# Design review: a nanobody against ThiS

The target is the thiamine biosynthesis protein ThiS: MRITVNHEDGGSSIVESEEPIKIAEVLESLDIASSTVLAVLGETIVPHSSTITDDIEIELIVVSSGG

The starting binder is a 123-residue nanobody: EVQLLESGGGEVQPGGSLRLSCAASGFTFSDYHMSWYRQAPGKQREWVSIILIGRPPLYAESVKGRFTISRDNAKNTLYLQMSSLRAEDTAVYYCARLDPDNPDPYNPEKFYWGQGTLVTVKP

This is the structural model for those sequences.
């Protein structure tokens, strides 16, 4: 499956997985600290513990100034 | 000390409206992301809405289009305008100040909380 990750700066990343994968694992693969971003799907926030089972497009919103 | 005091709860008929308020003190209100949560009897507390500094508000799917979060920084007050209320909206509603270092609404371990205000939607 293909996970499209849209960043606030307008860029996109693609994460591919043969198995179900959590959003937290997607963020780890992109070297993004989970505490710095929220994952948005369909204009709502979804938990980082959510499991992705199909192709999906998510947006990341930066919510910490980097502590 | 950080204090959050919710008000505006009560009984309402299905389809009705209520406006919740949360008076904040003990911190610089305008510097913090704020949110509303709710807890129905026998259920876990769930995220309802969040107002992030510098961004449009976000809502849980179950309330999107019916609830509006807002804030008045001059009055140190957070609001939740609820409309088209349903029986499933019956809950204690909590104001929350997000942790600036980990503002994940699904990991609210270090958030500050009010005592809650009860909203009952009667059939």
């Amino acid at each position: 499956m293909r996970i499209t990750v849209n960043h606030e700066d307008g860029g996109s990343s693609i994460v591919e997985s043969e198995e179900p994968i959590k959003i937290a694992e997607v963020l780890e693969s992109l070297d993004i600290a989970s505490s710095t971003v929220l994952a948005v799907l369909g204009e709502t926030i979804v938990p980082h513990s959510s499991t992705i089972t199909d192709d999906i497009e998510i947006e990341l919103i930066v919510v910490s100034s980097g502590g | 000390e950080v204090q959050l005091l919710e008000s505006g709860g009560g009984e309402v008929q299905p389809g009705g409206s209520l406006r919740l308020s949360c008076a904040a003190s003990g911190f610089t209100f305008s510097d913090y992301h704020m949110s509303w949560y709710r807890q129905a009897p026998g259920k876990q507390r769930e995220w309802v809405s969040i107002i992030l500094i510098g961004r449009p508000p976000l809502y849980a799917e179950s309330v999107k289009g019916r609830f509006t979060i807002s804030r008045d920084n001059a009055k140190n007050t957070l609001y939740l305008q609820m409309s088209s209320l349903r029986a499933e909206d019956t809950a204690v509603y909590y104001c929350a100040r997000l942790d600036p270092d980990n503002p994940d609404p699904y990991n609210p371990e270090k958030f500050y909380w009010g005592q809650g205000t009860l909203v009952t939607v009667k059939p």

The site on ThiS includes helix residues S34 and S35, strand residues V37, L38, V40, I61 and V62, and loop residues E8, E43 to H48, V63 and S64. Numbering runs sequentially along each chain and follows no antibody scheme.

All structures and binding effects here are computed, not measured. Each round changes the baseline, meaning the best design so far.

## 1. D104V and P105Y

Together, D104V and P105Y probably leave the binder holding the target less tightly than the starting design does. These CDR3 changes remove a charge and replace a rigid proline with a large aromatic residue. Neither design can be placed reliably on the target, so contacts cannot explain the loss.

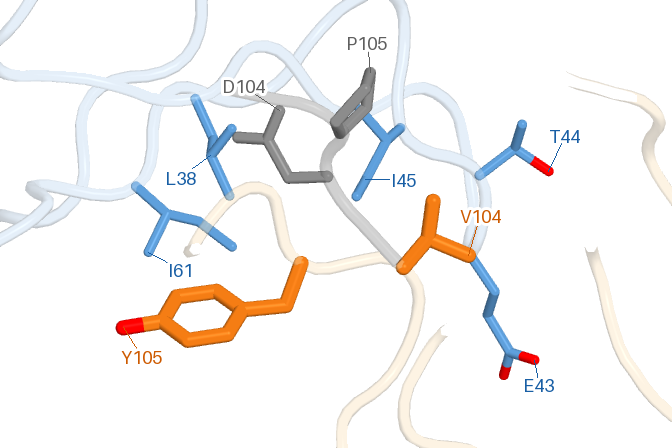
D104V and P105Y near target L38, I45 and I61, with the old binder laid onto the new pose (old side chains gray, new ones orange, target residues blue). Throughout, dashed lines are the polar contacts of just the one model drawn; the text follows the consensus of the predictions, so the two can differ.

## 2. R55W and P103M

The variant with R55W and P103M is predicted to bind less tightly than the baseline. It trades a positive charge in CDR2 for a bulky ring, and a CDR3 proline for a flexible side chain. Its position on the target is uncertain, which leaves the cause open.

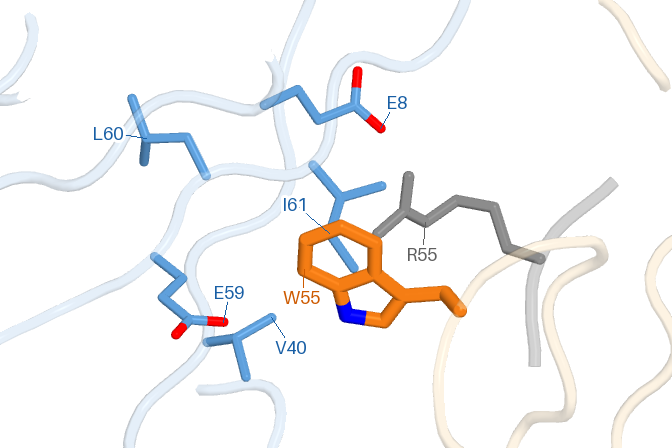
R55W beside target E8, V40, E59 and I61.

## 3. R55K and Y106I

R55K and Y106I loosen the binder's modelled hold on the target. Lysine keeps the CDR2 charge, while isoleucine removes an aromatic ring from CDR3. There are again no dependable contacts to compare, and the starting design remains the baseline.

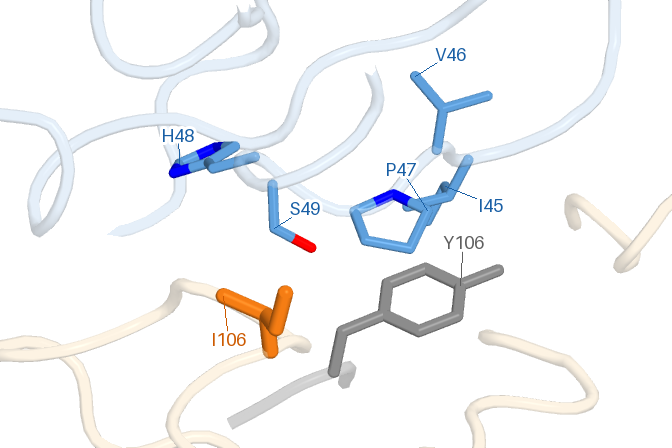
Y106I beside target residues I45 to S49.

## 4. D104Q

With D104Q in place, predicted binding is stronger than for the baseline. The binder now adopts a defined pose, in which Q104 of CDR3 hydrogen-bonds to the backbone of target S34, S35 and V37. Glutamine reaches farther than aspartate and can donate hydrogen bonds to backbone carbonyls, which plausibly explains the gain. D104Q is carried forward.

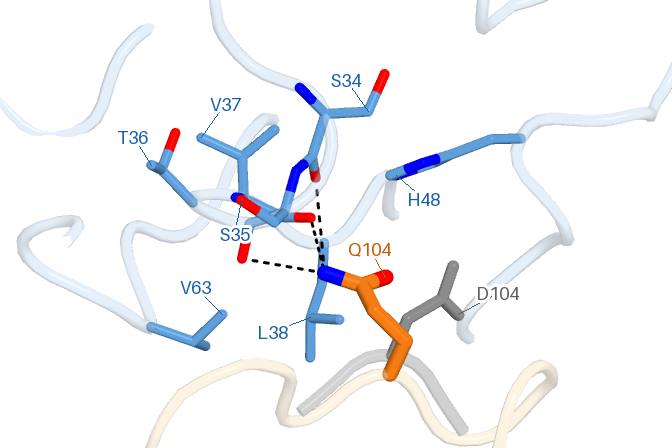
D104Q with target S34, S35, V37 and their neighbours.

## 5. R55W and P103M

On the new baseline, R55W and P103M appear to disfavor modelled binding strongly. Binder R55 makes a salt bridge with target E8, lies against I61 and hydrogen-bonds to the V62 backbone, while binder P103 rests on target V63. The variant has no reliable placement. Tryptophan cannot supply the salt bridge, although losing the proline may matter too.

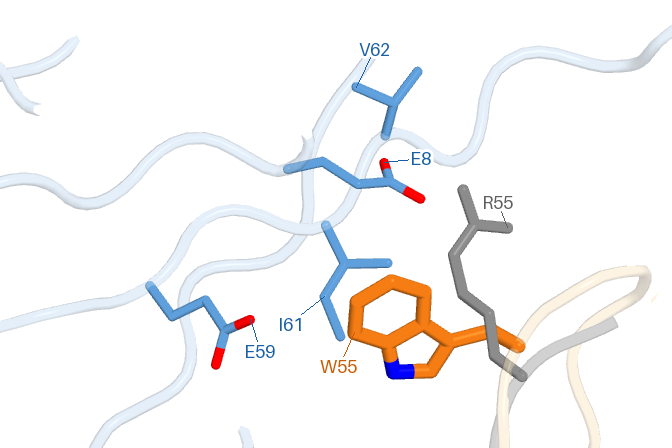
R55W near target E8, E59, I61 and V62.

## 6. P100L

P100L is expected to leave the binder bound much less tightly. P100 in CDR3 only grazes target S64, yet the pose becomes uncertain with leucine there. So slight a contact does not explain the loss. The proline may instead help hold the loop in shape.

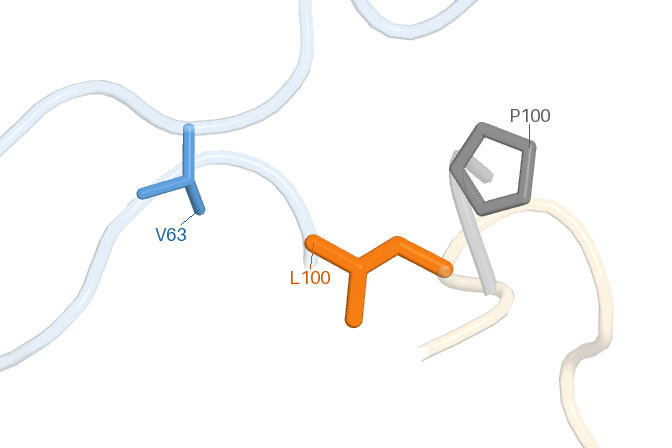
P100L near target V63, with the variant laid onto the earlier design's pose.

## 7. P105L

Taken alone, P105L gives a variant predicted to bind far less tightly than the baseline. Binder P105 sits against target L38 and I45, and with leucine no dependable pose emerges. Since leucine is also nonpolar, the missing feature is probably proline's compact shape or its restraint on the backbone.

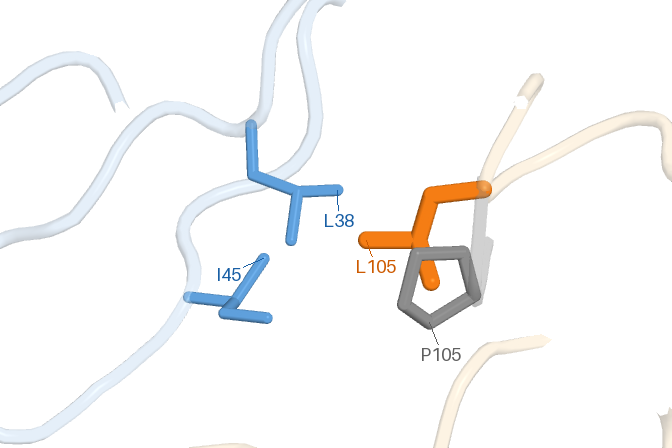
P105L beside target L38 and I45.

## 8. P103I and Q104M

P103I and Q104M leave the computed hold on the target much looser. In the baseline, binder P103 meets target V63 and binder Q104 bonds to the target backbone, whereas the variant cannot be placed with confidence. Methionine lacks the amide for those bonds, a likely cost, but the two changes are not separated.

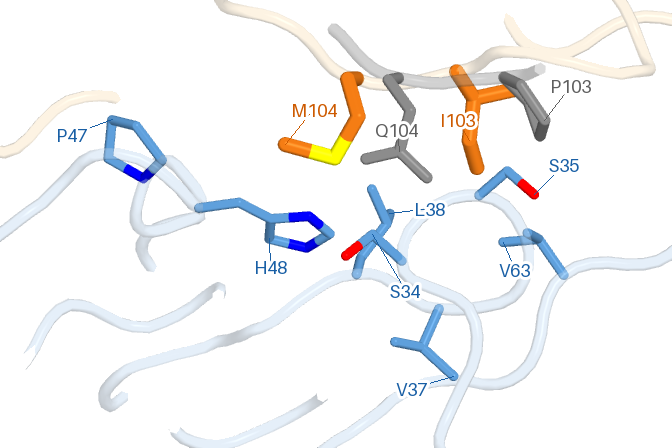
P103I and Q104M near target S34, S35, V37 and V63.

## 9. Q104M and P105Y

With Q104M and P105Y in place, predicted binding is far weaker than for the baseline. The pair removes the binder's amide at target S34, S35 and V37 along with its proline against target L38 and I45. Either loss could account for the poorly defined complex that results.

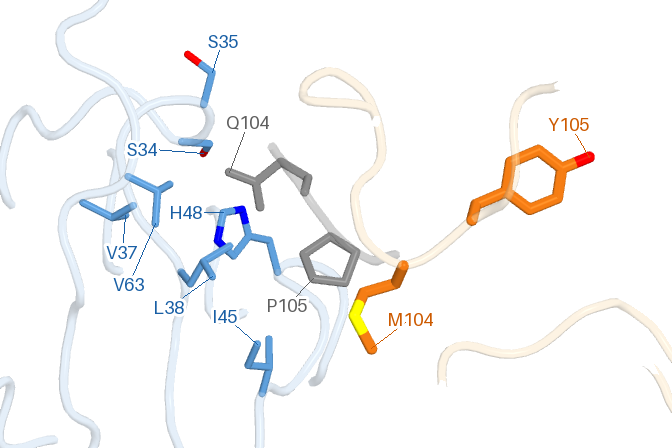
Q104M and P105Y near target S34, S35, L38 and I45, with the variant laid onto the earlier design's pose.

## 10. L58N and N107D

Taken together, L58N and N107D appear to favor modelled binding. In CDR2, L58 simply leans on target I45, whereas N58 touches T44 and I45 and hydrogen-bonds to the backbone of E43 and I45. Binder E61 also gains a hydrogen bond to target T44, while binder P105 loses contact with target I45.

CDR3 position 107 has no steady target contact before or after. That points toward the new polar bonds as the cause, without proving it. Both changes are carried forward.

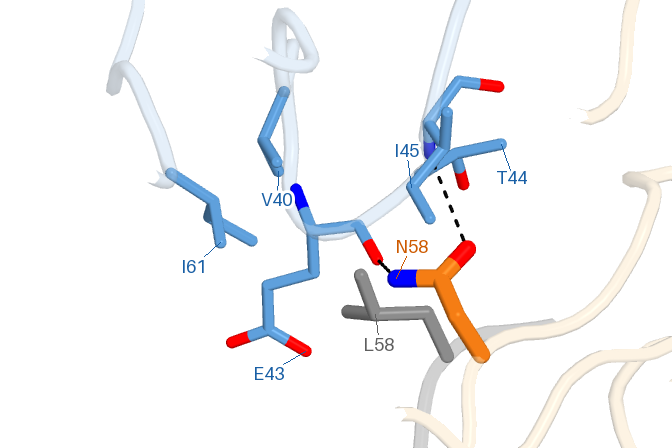
L58N with target V40, E43, T44, I45 and I61.

## 11. N58L and P100F

N58L and P100F are expected to leave the binder attached much less tightly. Restoring leucine removes the side chain that bonds to target E43 and I45, and phenylalanine replaces a proline that only brushes target S65. The pose becomes unreliable. Round 6 suggests that losing the proline could be enough by itself.

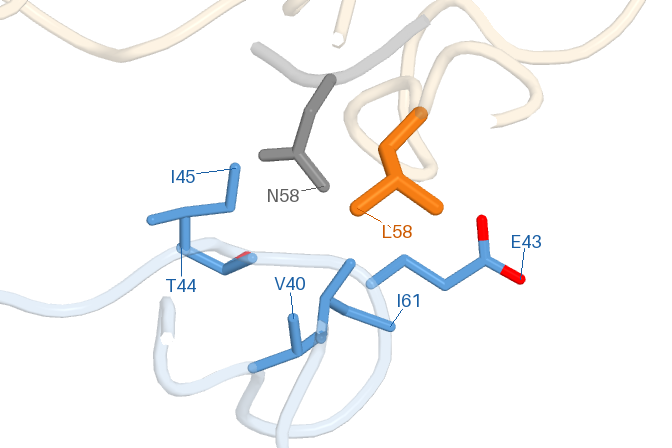
N58L near target E43, T44 and I45.

## 12. L52V and Y106I

The variant with L52V and Y106I is predicted to bind far less tightly than the baseline. L52 in CDR2 contacts target L38, while binder Y106 lies across target I45, V46 and P47 and bonds to the I45 backbone. Smaller, beta-branched side chains may cover these surfaces poorly, though the variant gives no trustworthy pose to confirm this.

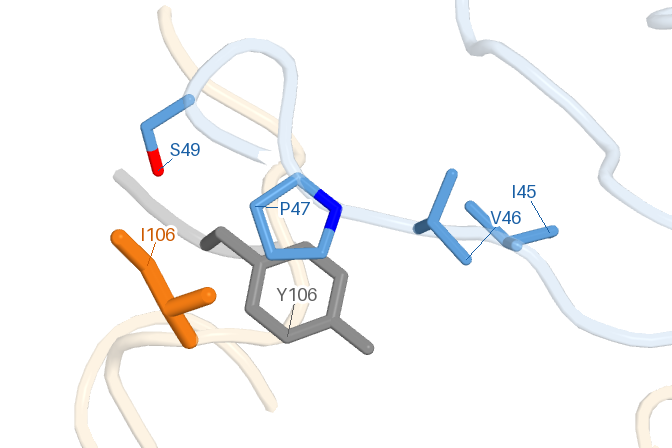
Y106I beside target I45, V46, P47 and S49.

## 13. N58Y and Y106F

N58Y and Y106F tighten the binder's computed hold on the target. Binder Y58 exchanges asparagine's backbone bonds for contact with target V40, I45 and I61. Binder F106 loses tyrosine's hydrogen bond but still covers target I45, V46 and P47. Elsewhere, binder H33 gains a hydrogen bond to the target V63 backbone and the binder's P100 backbone gains one to target S64, while binder E61 loses its bond to target T44.

Burying more nonpolar surface may outweigh the lost bonds, though neither change can be credited alone. Both join the baseline.

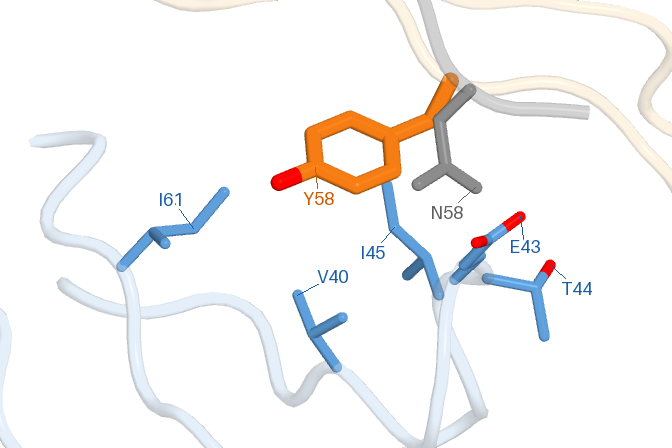
N58Y with target V40, E43, T44, I45 and I61.

## 14. I50Y and P100A

With I50Y and P100A in place, predicted binding is much weaker. I50 in CDR2 makes only marginal contact with target I45, and binder P100 bonds through its backbone to target S64. The variant finds no settled placement. Tyrosine may crowd the interface, or alanine may relax the loop.

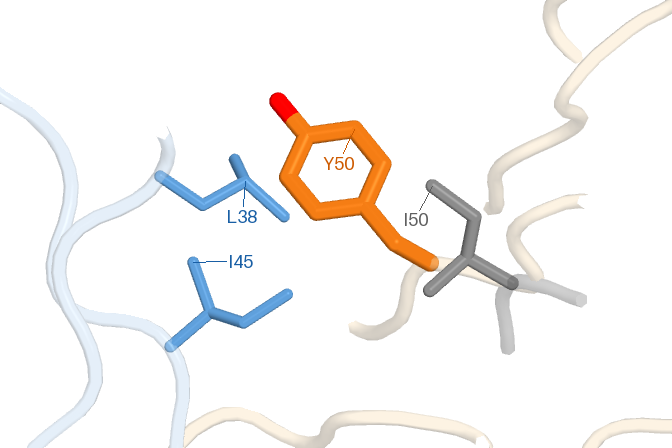
I50Y near target L38 and I45.

## 15. Q104V and F106D

As a pair, Q104V and F106D appear to disfavor modelled binding heavily. Valine cannot reproduce glutamine's bonds to the target backbone, and aspartate puts a charge where a ring covered target I45, V46 and P47. Both are plausible reasons why no clear pose survives.

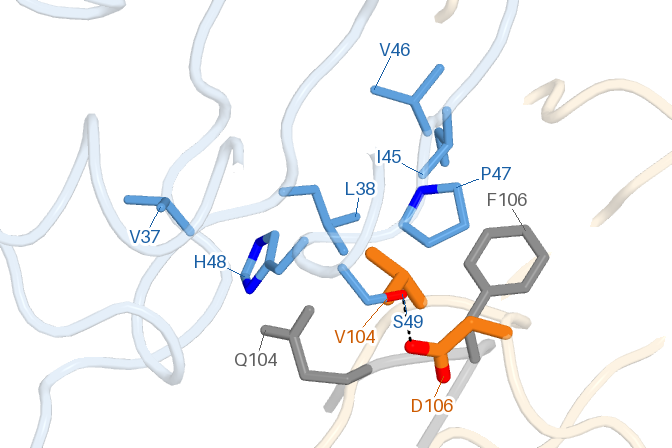
Q104V and F106D near target V37, L38, I45, V46 and P47.

## 16. Y58L and Q104V

Y58L and Q104V are expected to leave the binder gripping the target far less tightly. The binder gives up its ring against target V40, I45 and I61 as well as its hydrogen-bonding amide, and its placement becomes uncertain. Keeping binder F106 is not enough to offset this pair.

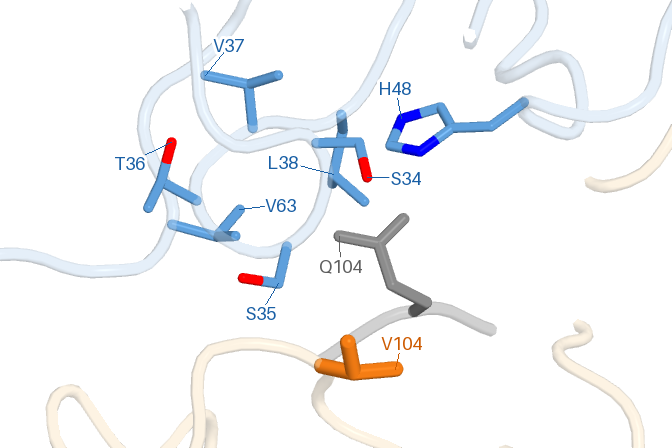
Q104V with target S34, S35, V37 and their neighbours.

## 17. R55V and Q104H

R55V and Q104H leave the predicted hold much looser than the baseline's. Valine cannot pair with target E8 as arginine does. Histidine can form hydrogen bonds, but its rigid ring may not meet target S34, S35 and V37 as glutamine does. No reliable pose remains, and each change's share is unknown.

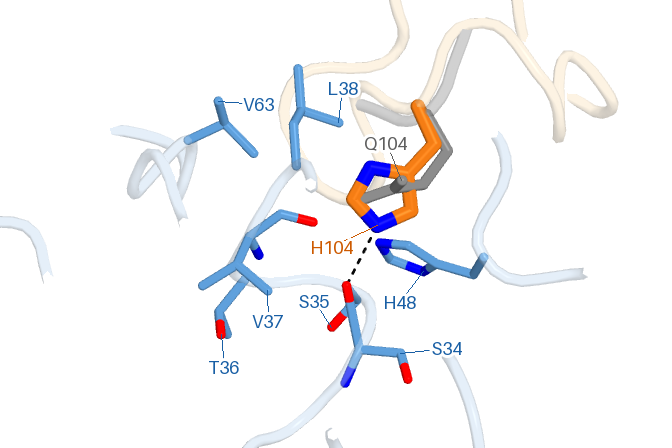
Q104H near target S34, S35, V37 and L38.

## 18. R55K and D101E

With R55K and D101E in place, computed binding is stronger than for the baseline. Binder K55 keeps arginine's interactions with target E8, I61 and V62. E101 in CDR3, like the aspartate before it, only skims target S35 and S64, and binder Y58 loses contact with target I61. These contacts do not explain the gain. Both changes are carried forward.

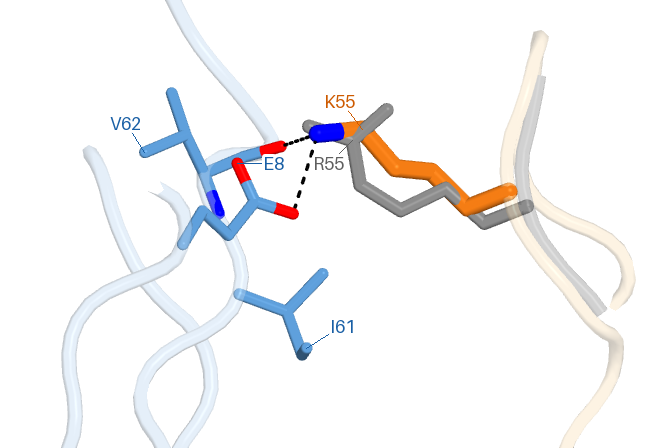
R55K beside target E8, I61 and V62.

## 19. L52M and Q104M

Taken together, L52M and Q104M appear to disfavor modelled binding strongly. Binder M52 keeps leucine's contact with target L38 but not with V63. Binder M104 rests against target S35 and L38 without glutamine's hydrogen bonds. Binder Y58 regains target I61, but binder H33 loses its bond to target V63, and binder P100 and P103 lose their contacts with target S64. Nonpolar contact seems a poor substitute for the lost bonds, although either change may contribute.

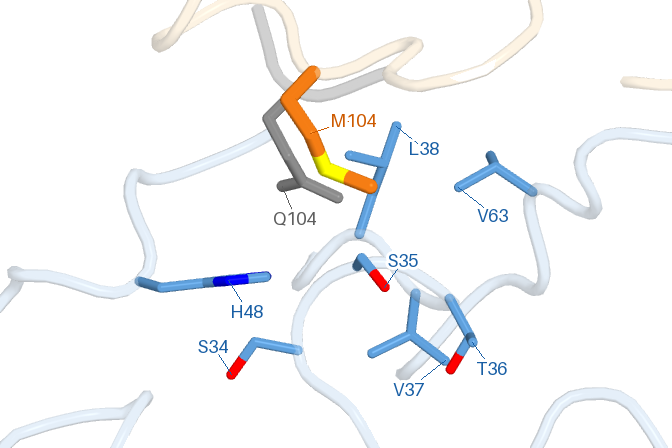
Q104M with target S34, S35, V37, L38 and V63.

## What this target wants from a binder

The best design comes from round 18 and carries R55K, L58Y, D101E, D104Q, Y106F and N107D. It is predicted to bind far better than the start, with moderate confidence in its interface.

Its sequence is: EVQLLESGGGEVQPGGSLRLSCAASGFTFSDYHMSWYRQAPGKQREWVSIILIGKPPYYAESVKGRFTISRDNAKNTLYLQMSSLRAEDTAVYYCARLDPENPQPFDPEKFYWGQGTLVTVKP

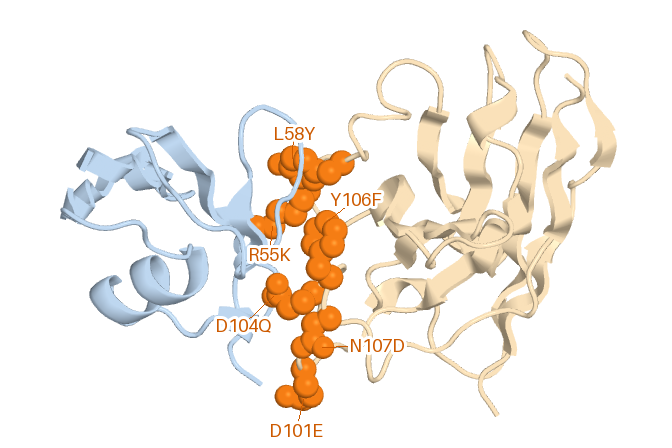
The whole final complex, with the target pale blue, the binder pale orange and side chains that differ from the start as orange spheres.

The predictions favor glutamine at binder position 104, bonding to the backbone of target S34, S35 and V37. This is the only gain traced to a single change. They also favor a long, positive side chain at binder 55 facing target E8, and aromatic rings at binder 58 and 106 covering the nonpolar surface around target I45. Binder L52 adds contact with target L38 and V63. These latter preferences rest on paired changes and are less certain.

In support, binder H33 and the Y59 backbone hydrogen-bond to target V63 and T44, respectively. From the binder's framework, W47 meets target I45 and K64 forms a salt bridge with target E43. None of these binder positions is varied here.

The predictions argue against replacing the binder's CDR3 prolines, most directly P100 and P105, where leucine alone is very costly. They also disfavor every variant that removes the amide at binder 104, the charge at 55 or the ring at 106.